# Mutating a nanobody against a MerR family regulator

The target is a MerR family transcriptional regulator from the Terrabacteria group.

Target sequence: MEELSIGEVARRAGIRTSALRYYESIGLLPASRRVSGGHRRYDPGILDLLGILQMARQAGFTIAEMHVLVTGFSSETPASERWSRLAQQKLLEVEEMIARAQENKRLLERLLQCRCSHLEECLQAARDENSSHRTLVDKKDRQ

Starting nanobody, numbered sequentially along the chain: EVQLVESGGGLVQAGGSLRLSCVASGISISDSTIAWYRQPPGNERDWVATIEKDKTLYADSVKGRFTVSRDNAKNTLYLQMNSLEPEDTATYYCWDSDSDIWGQGTLVTVSS

A model of the two together, with the target as the first chain:
């Protein structure tokens, strides 16, 4: 029932007051009430919303994507449905990042096994796993 | 240490254009969430725009007129301001959300 100060919210949420003001200014949080003296007051329910925003940041959502979570659905859309739709899209992005990282890892593993005396030999070894027909580079361990 | 230095402010006629720069050191612009704010005379700082990775977000009051971009090689963020109005008169700041560091600001004055 008791409204919270900006310092109390920041302390309990584990964020800086500047982050809290930023989220408010970009529309991720509802506008705070101002009391006599201009001080901000927040309903305690804001802590749950901040928890959701922090979880979204931890999962890799950008500020713009978090803005969609908060403002990009009708008010009748349940939070679980909003989260599910955004998470499905983010998961596809994360899966693509994992695939690229695995390819980079394979490339590095081949380079580490190269016993080459010249850079072009190392480059050919790295390319063999990809089996690219776009460029045929002589394997040259010809020495 | 994180440092942000704004430049490019000045006097411009209504309807004109101006491009502000924010040069960063101690952080990489490409990996950061950086925002532009402005403080009109006698008023609080207002959020203008944010860039994170390749995604941008704008305040309604500047959508379609202002564009944020960056040059990763120069570690510099830009704010292109077109169709300027007297209400755009303010000191403009860039802010790094992770470090909570502000630049010193650059004054933009739009005359009618």
């Amino acid at each position: 029932m008791e409204e919270l100060s900006i310092g109390e919210v920041a302390r309990r949420a584990g964020i800086r007051t500047s982050a809290l003001r930023y989220y408010e200014s970009i529309g991720l949080l509802p506008a705070s009430r101002r009391v006599s003296g201009g001080h901000r007051r927040y309903d305690p329910g804001i802590l749950d919303l901040l928890g959701i925003l922090q979880m979204a940041r931890q999962a890799g959502f950008t500020i713009a994507e978090m803005h969609v979570l908060v403002t990009g659905f009708s008010s009748e859309t349940p939070a679980s449905e909003r989260w599910s739709r955004l998470a499905q899209q983010k998961l596809l992005e994360v899966e693509e990042m994992i695939a690229r990282a695995q390819e980079n890892k394979r490339l590095l593993e081949r380079l580490l096994q190269c016993r080459c005396s010249h850079l072009e030999e190392c480059l050919q070894a790295a390319r063999d796993e990809n089996s690219s027909h776009r460029t045929l580079v002589d394997k040259k361990d010809r020495q | 240490e994180v440092q942000l230095v704004e430049s490019g402010g000045g006097l411009v006629q209504a309807g004109g254009s101006l491009r502000l720069s924010c040069v960063a050191s101690g952080i990489s612009i490409s990996d950061s969430t950086i925002a532009w704010y402005r403080q009109p005379p006698g008023n609080e700082r207002d959020w203008v725009a944010t860039i994170e990775k390749d995604k941008t977000l704008y305040a309604d009051s500047v959508k379609g007129r202002f564009t944020v971009s960056r040059d990763n090689a120069k570690n510099t963020l830009y704010l292109q301001m077109n169709s300027l109005e007297p209400e755009d008169t303010a000191t403009y700041y860039c802010w790094d959300s992770d470090s909570d560091i502000w630049g010193q600001g650059t004054l933009v004055t739009v005359s009618s």

Every structure and outcome here comes from computation, and none has been measured.

## 1. S97D

The starting nanobody is the first reference. Its S97, in CDR3, makes a backbone hydrogen bond to target R16, and S97D puts a negative charge on that residue.

Predicted binding is far weaker, and the nanobody no longer has a reliable placement on the target. An acid near an arginine can look attractive, but a backbone bond says little about where the side chain points. It may face surroundings that poorly repay a carboxylate for the water it has to shed.

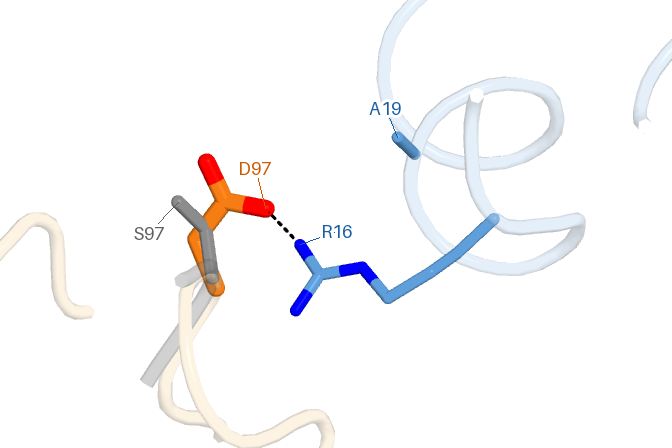
S97D is shown with target R16 and A19, with the old side chain in gray, the new one in orange and target residues in blue. Dashes in these pictures mark polar contacts in a single prediction; some don't hold up in repeat predictions, and the text doesn't count them.

## 2. K53T

Binder K53, in CDR2, only grazes target G60 and T62. K53T replaces the long, positive side chain with a short, neutral, branched one.

The variant has weaker predicted binding and is dropped. T53 makes no lasting contact with the target. Elsewhere, binder E44 gains a salt bridge to target R40 and binder W95 packs against target S18, without making up the difference. The contacts do not explain the loss well, though lysine's charge or its effect on loop shape might matter.

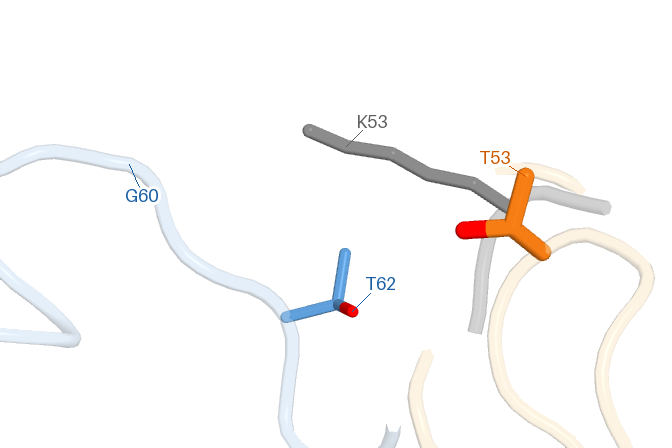
K53T is shown beside target G60 and T62.

## 3. E52L

E52 in the binder's CDR2 forms a salt bridge with target R57, rests against T62 and hydrogen bonds to the backbone of I63. E52L exchanges it for a hydrocarbon side chain of broadly similar size.

Predicted binding becomes much weaker, with no dependable model of the complex. Leucine could in principle supply packing, but it can neither pair with arginine nor accept a hydrogen bond. Losing those polar interactions is the likely cause.

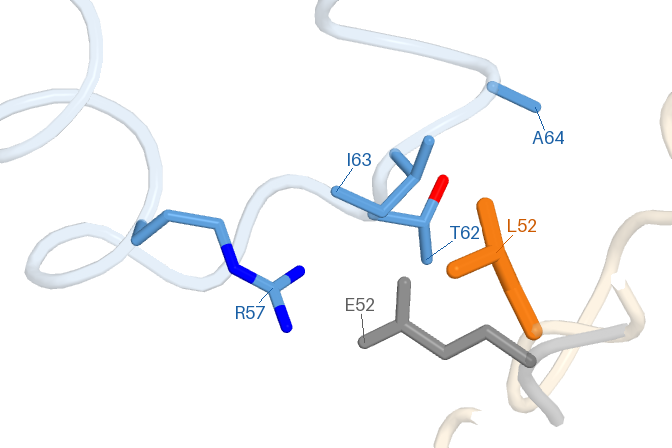
E52L is laid onto the reference pose, with target R57, T62, I63 and A64.

## 4. E52Y

E52Y replaces the same glutamate, the partner of target R57, T62 and I63, with an aromatic ring carrying a hydroxyl that can hydrogen bond.

Here too, predicted binding is far weaker and the docking is uncertain. Tyrosine is uncharged and holds its polar group farther from the backbone. Together with the leucine result, this suggests that the site depends on a carboxylate at about glutamate's reach, so E52 stays.

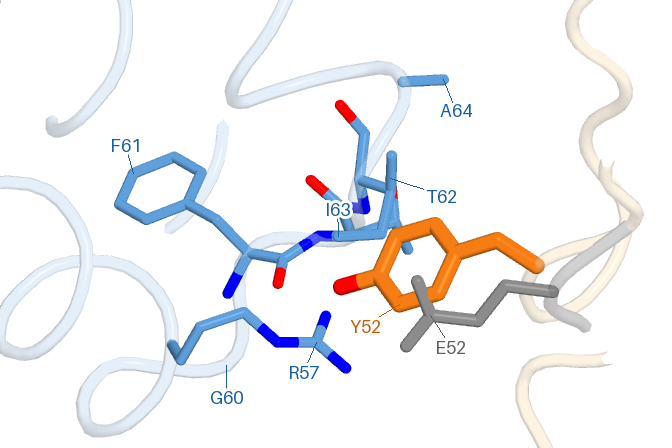
E52Y is overlaid on the reference pose among target residues including R57, T62 and I63.

## 5. D100W

Binder D100, in CDR3, lies against target R16, forms a salt bridge with it and hydrogen bonds to target S18. D100W introduces a large indole ring, a group that often stacks with arginine.

The result is much weaker predicted binding. No trustworthy pose emerges, so new contacts cannot be assigned. Tryptophan removes the charge pairing and may also be too bulky for the space beside target R16 and S18.

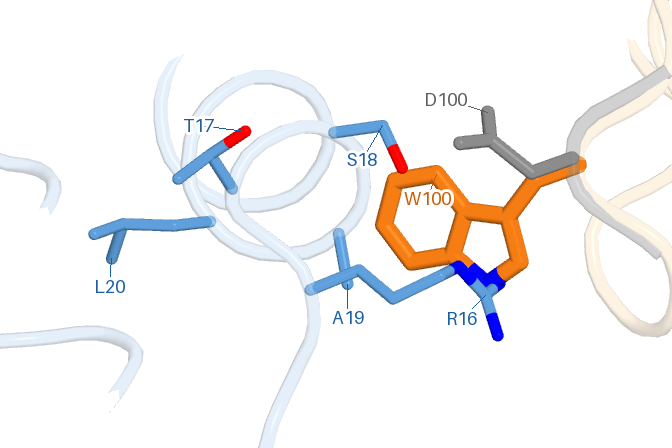
D100W is placed on the reference pose, with target residues R16 through L20.

## 6. L57N

L57 in the binder's CDR2 packs against target H67. L57N keeps a similar branched outline while turning the side chain into a polar amide.

Binding is predicted to be far weaker, and the model cannot settle on an arrangement for the two proteins. Leucine probably covers this patch of the target with nonpolar surface. Asparagine would cost more to bury unless it found well placed hydrogen bond partners.

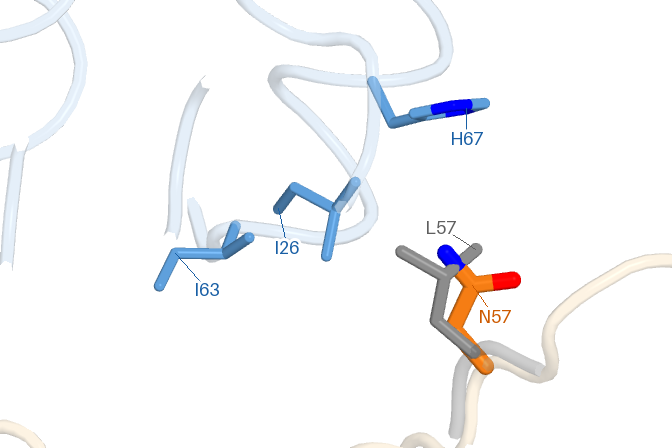
L57N is shown with target I26, I63 and H67.

## 7. A35G

Binder A35, in CDR1, makes only glancing contact with target Y22. A35G removes its methyl group.

Predicted binding is much weaker, with no convincing bound pose. Such a light contact hardly explains the size of the effect. Glycine may loosen the backbone or leave a cavity near binder Y37, T50 and W95, all of which engage target Y22.

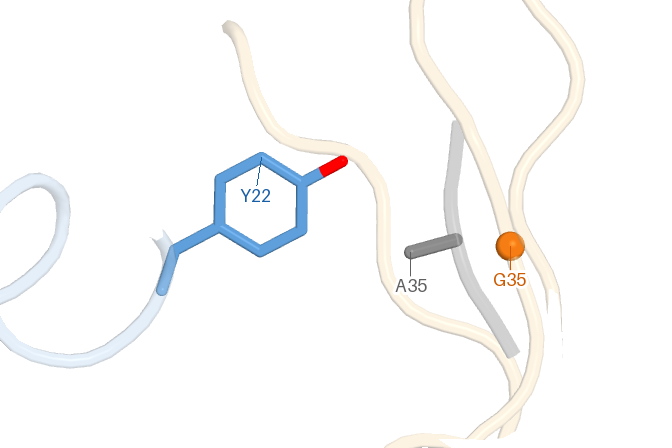
A35G is shown next to target Y22.

## 8. D100Q

D100Q changes the CDR3 aspartate that pairs with target R16 and hydrogen bonds to S18. Glutamine is still polar, but it is neutral and one carbon longer.

This variant also gives far weaker predicted binding and cannot be placed reliably. The ability to hydrogen bond is apparently not enough at this position. The lost charge, the added length or both could be responsible.

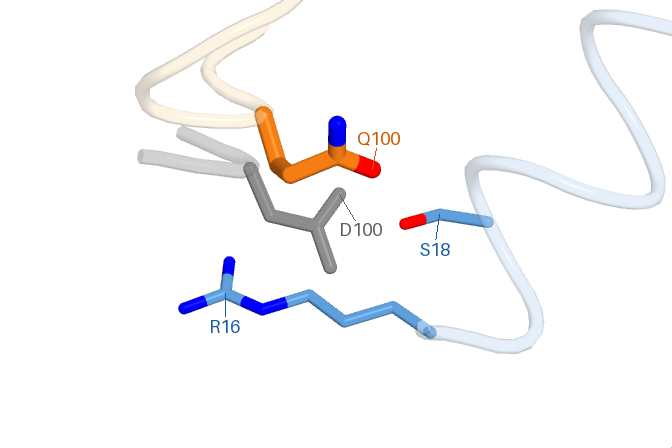
D100Q is shown with target R16 and S18.

## 9. S97E

Binder S97 meets target R16 through a backbone hydrogen bond. S97E introduces an acid with more reach and flexibility than aspartate.

Once more, predicted binding is far weaker, and the complex has no well defined geometry. Two acids of different length now behave alike, which points to charge as the problem. A plausible reading is that the side chain faces the largely nonpolar surface around target Y22 and Y23.

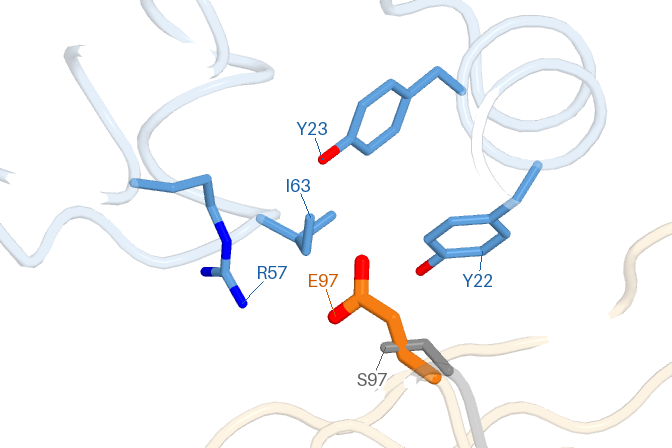
S97E is laid onto the reference pose, with target Y22, Y23, R57 and I63.

## 10. T56L

T56 in the binder's CDR2 just brushes target A64. T56L removes its hydroxyl and adds hydrophobic bulk.

Predicted binding is essentially unchanged, and the reference keeps threonine. L56 has no persistent contact with the target. Its side chain probably points away from the interface, where extra nonpolar surface has nothing to cover.

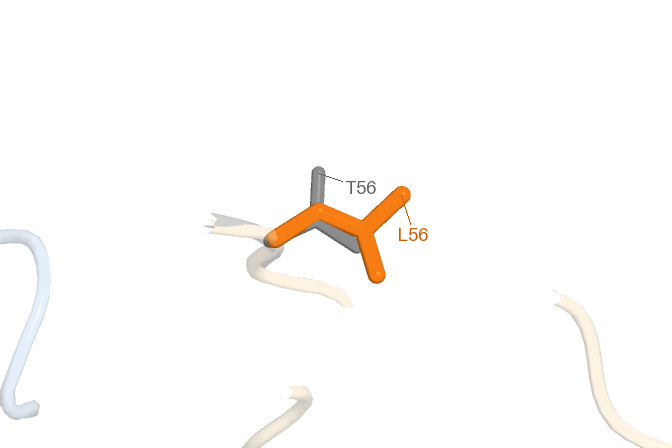
T56L is shown with no target residue close enough to be drawn.

## 11. T56Y

T56Y places a larger, aromatic side chain at the same position, where threonine has only marginal contact with target A64.

Predicted binding stays about level, so this mutation is not carried forward either. Y56 finds no steady partner, and a new contact between binder W95 and target S18 brings no evident benefit. Position 56 seems tolerant because it contributes little, even though its neighbor L57 is sensitive.

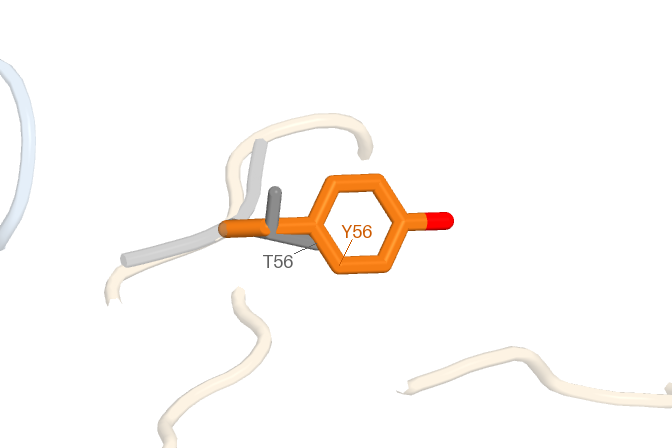
T56Y appears without target residues, as none lies near enough to draw.

## 12. D100G

D100G removes the CDR3 side chain that supplies the salt bridge to target R16 and the hydrogen bond to target S18.

Predicted binding is weaker, though the loss is smaller than with tryptophan or glutamine. G100 retains only faint contact with R16 and S18. All three replacements remove the charge, so the milder result suggests that an ill-fitting larger side chain costs more than an empty space. D100 is retained.

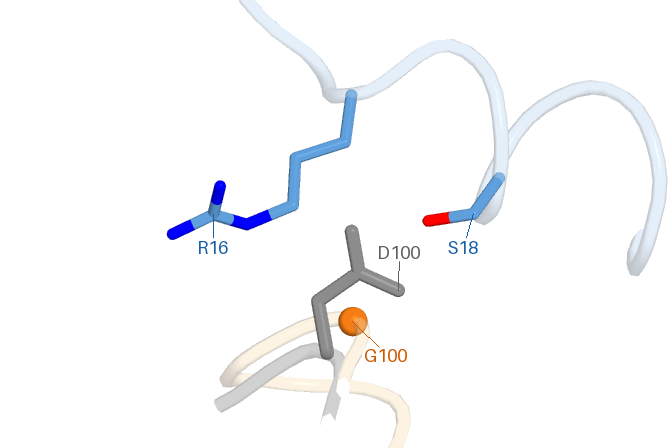
D100G is shown beside target R16 and S18.

## 13. T33I

Binder T33, in CDR1, sits at the edge of contact with target Y22, R57 and I63. T33I keeps the branching near the backbone but replaces the hydroxyl with an ethyl group.

Predicted binding is stronger, and this variant becomes the reference. I33 packs against target Y22 and I63, probably because its slightly longer, nonpolar side chain fills space that threonine leaves open. Elsewhere, binder D100 trades its hydrogen bond with target S18 for a packing contact.

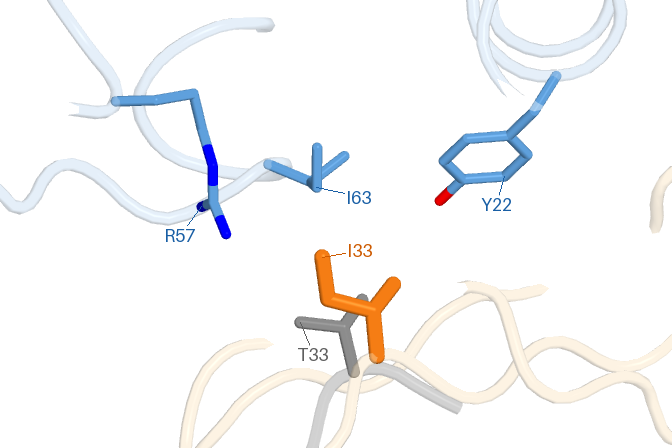
T33I is shown with target Y22, R57 and I63.

## 14. S97F

On the reference carrying T33I, S97F puts a phenyl ring on the CDR3 residue that makes a backbone hydrogen bond to target R16.

The mutation gives stronger predicted binding, making T33I+S97F the new reference. F97 keeps the backbone bond and packs against target A19, Y22 and Y23. Contacts around Y22 also shift: binder I33 no longer packs there, while binder Y37 regains the packing it has in the starting design. Covering this nonpolar face of the target helix is the likely benefit, which would also explain why both acids fare poorly at position 97.

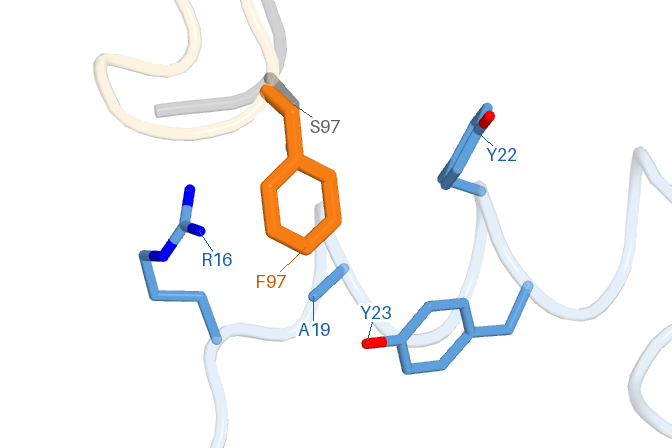
S97F is shown with target R16, A19, Y22 and Y23.

## 15. D100L

In the T33I+S97F reference, the steady contact of binder D100 is packing against target S18. D100L substitutes a nonpolar side chain that branches like aspartate but is somewhat larger.

Predicted binding is far weaker, no reliable pose remains, and the mutation is discarded. The S18 contact alone does not account for this. Aspartate may still offer a favorable charge near target R16 without a steady salt bridge, and leucine fits the pattern of larger neutral residues being poorly tolerated here.

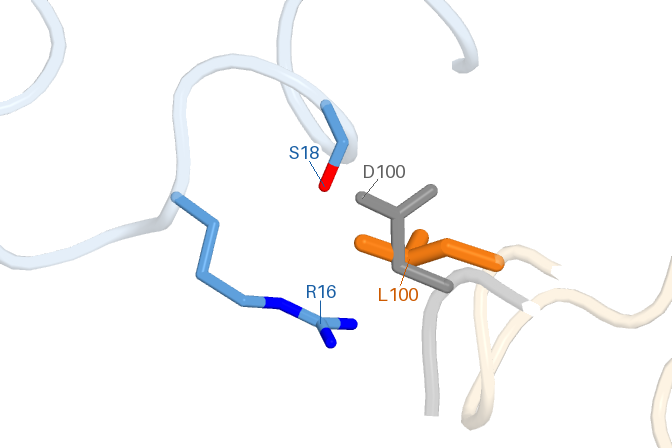
D100L is shown next to target R16 and S18.

## The resulting design and what the predictions favor

The best design is T33I+S97F. Its predicted binding is far stronger than that of the starting nanobody, and its interface is modelled with moderate confidence.

Final sequence: EVQLVESGGGLVQAGGSLRLSCVASGISISDSIIAWYRQPPGNERDWVATIEKDKTLYADSVKGRFTVSRDNAKNTLYLQMNSLEPEDTATYYCWDFDSDIWGQGTLVTVSS

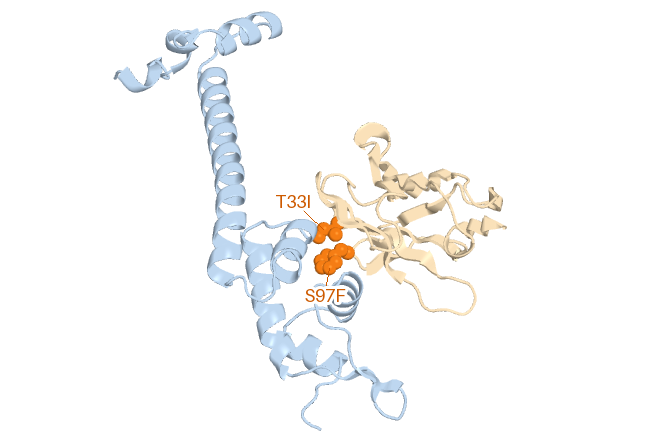
The whole final complex is shown with the target in pale blue, the binder in pale orange and the side chains changed by T33I+S97F as orange spheres.

The predictions favor a binder that surrounds target Y22 and covers the nonpolar surface nearby. Binder Y37, T50, W95 and F97 all pack against that tyrosine, and T50 also hydrogen bonds to it. The framework extends the interface along the helix, with binder Y37 hydrogen bonding to target S25 and binder W47 lying against S25 and I26. Both gains come from replacing small polar residues with hydrophobic ones: an aromatic ring at position 97, and a branched aliphatic side chain at position 33 that reaches target I63.

Around this patch, the models favor keeping specific polar groups. Binder E52 supplies a carboxylate for target R57 and the I63 backbone, binder F97 and D98 make backbone hydrogen bonds to target R16, and the short, acidic D100 does better than every replacement tried. They also favor keeping the binder's nonpolar L57 against target H67, along with A35 and K53 despite their light contacts.

The changes to avoid, according to these predictions, are acids at binder position 97, uncharged replacements at 52 or 100 (especially bulkier ones at 100), a polar amide at 57, glycine at 35 and threonine at 53. Position 56 accepts leucine or tyrosine without gain, so added hydrophobic bulk is expected to help only where it meets nonpolar target surface and displaces no important polar contact.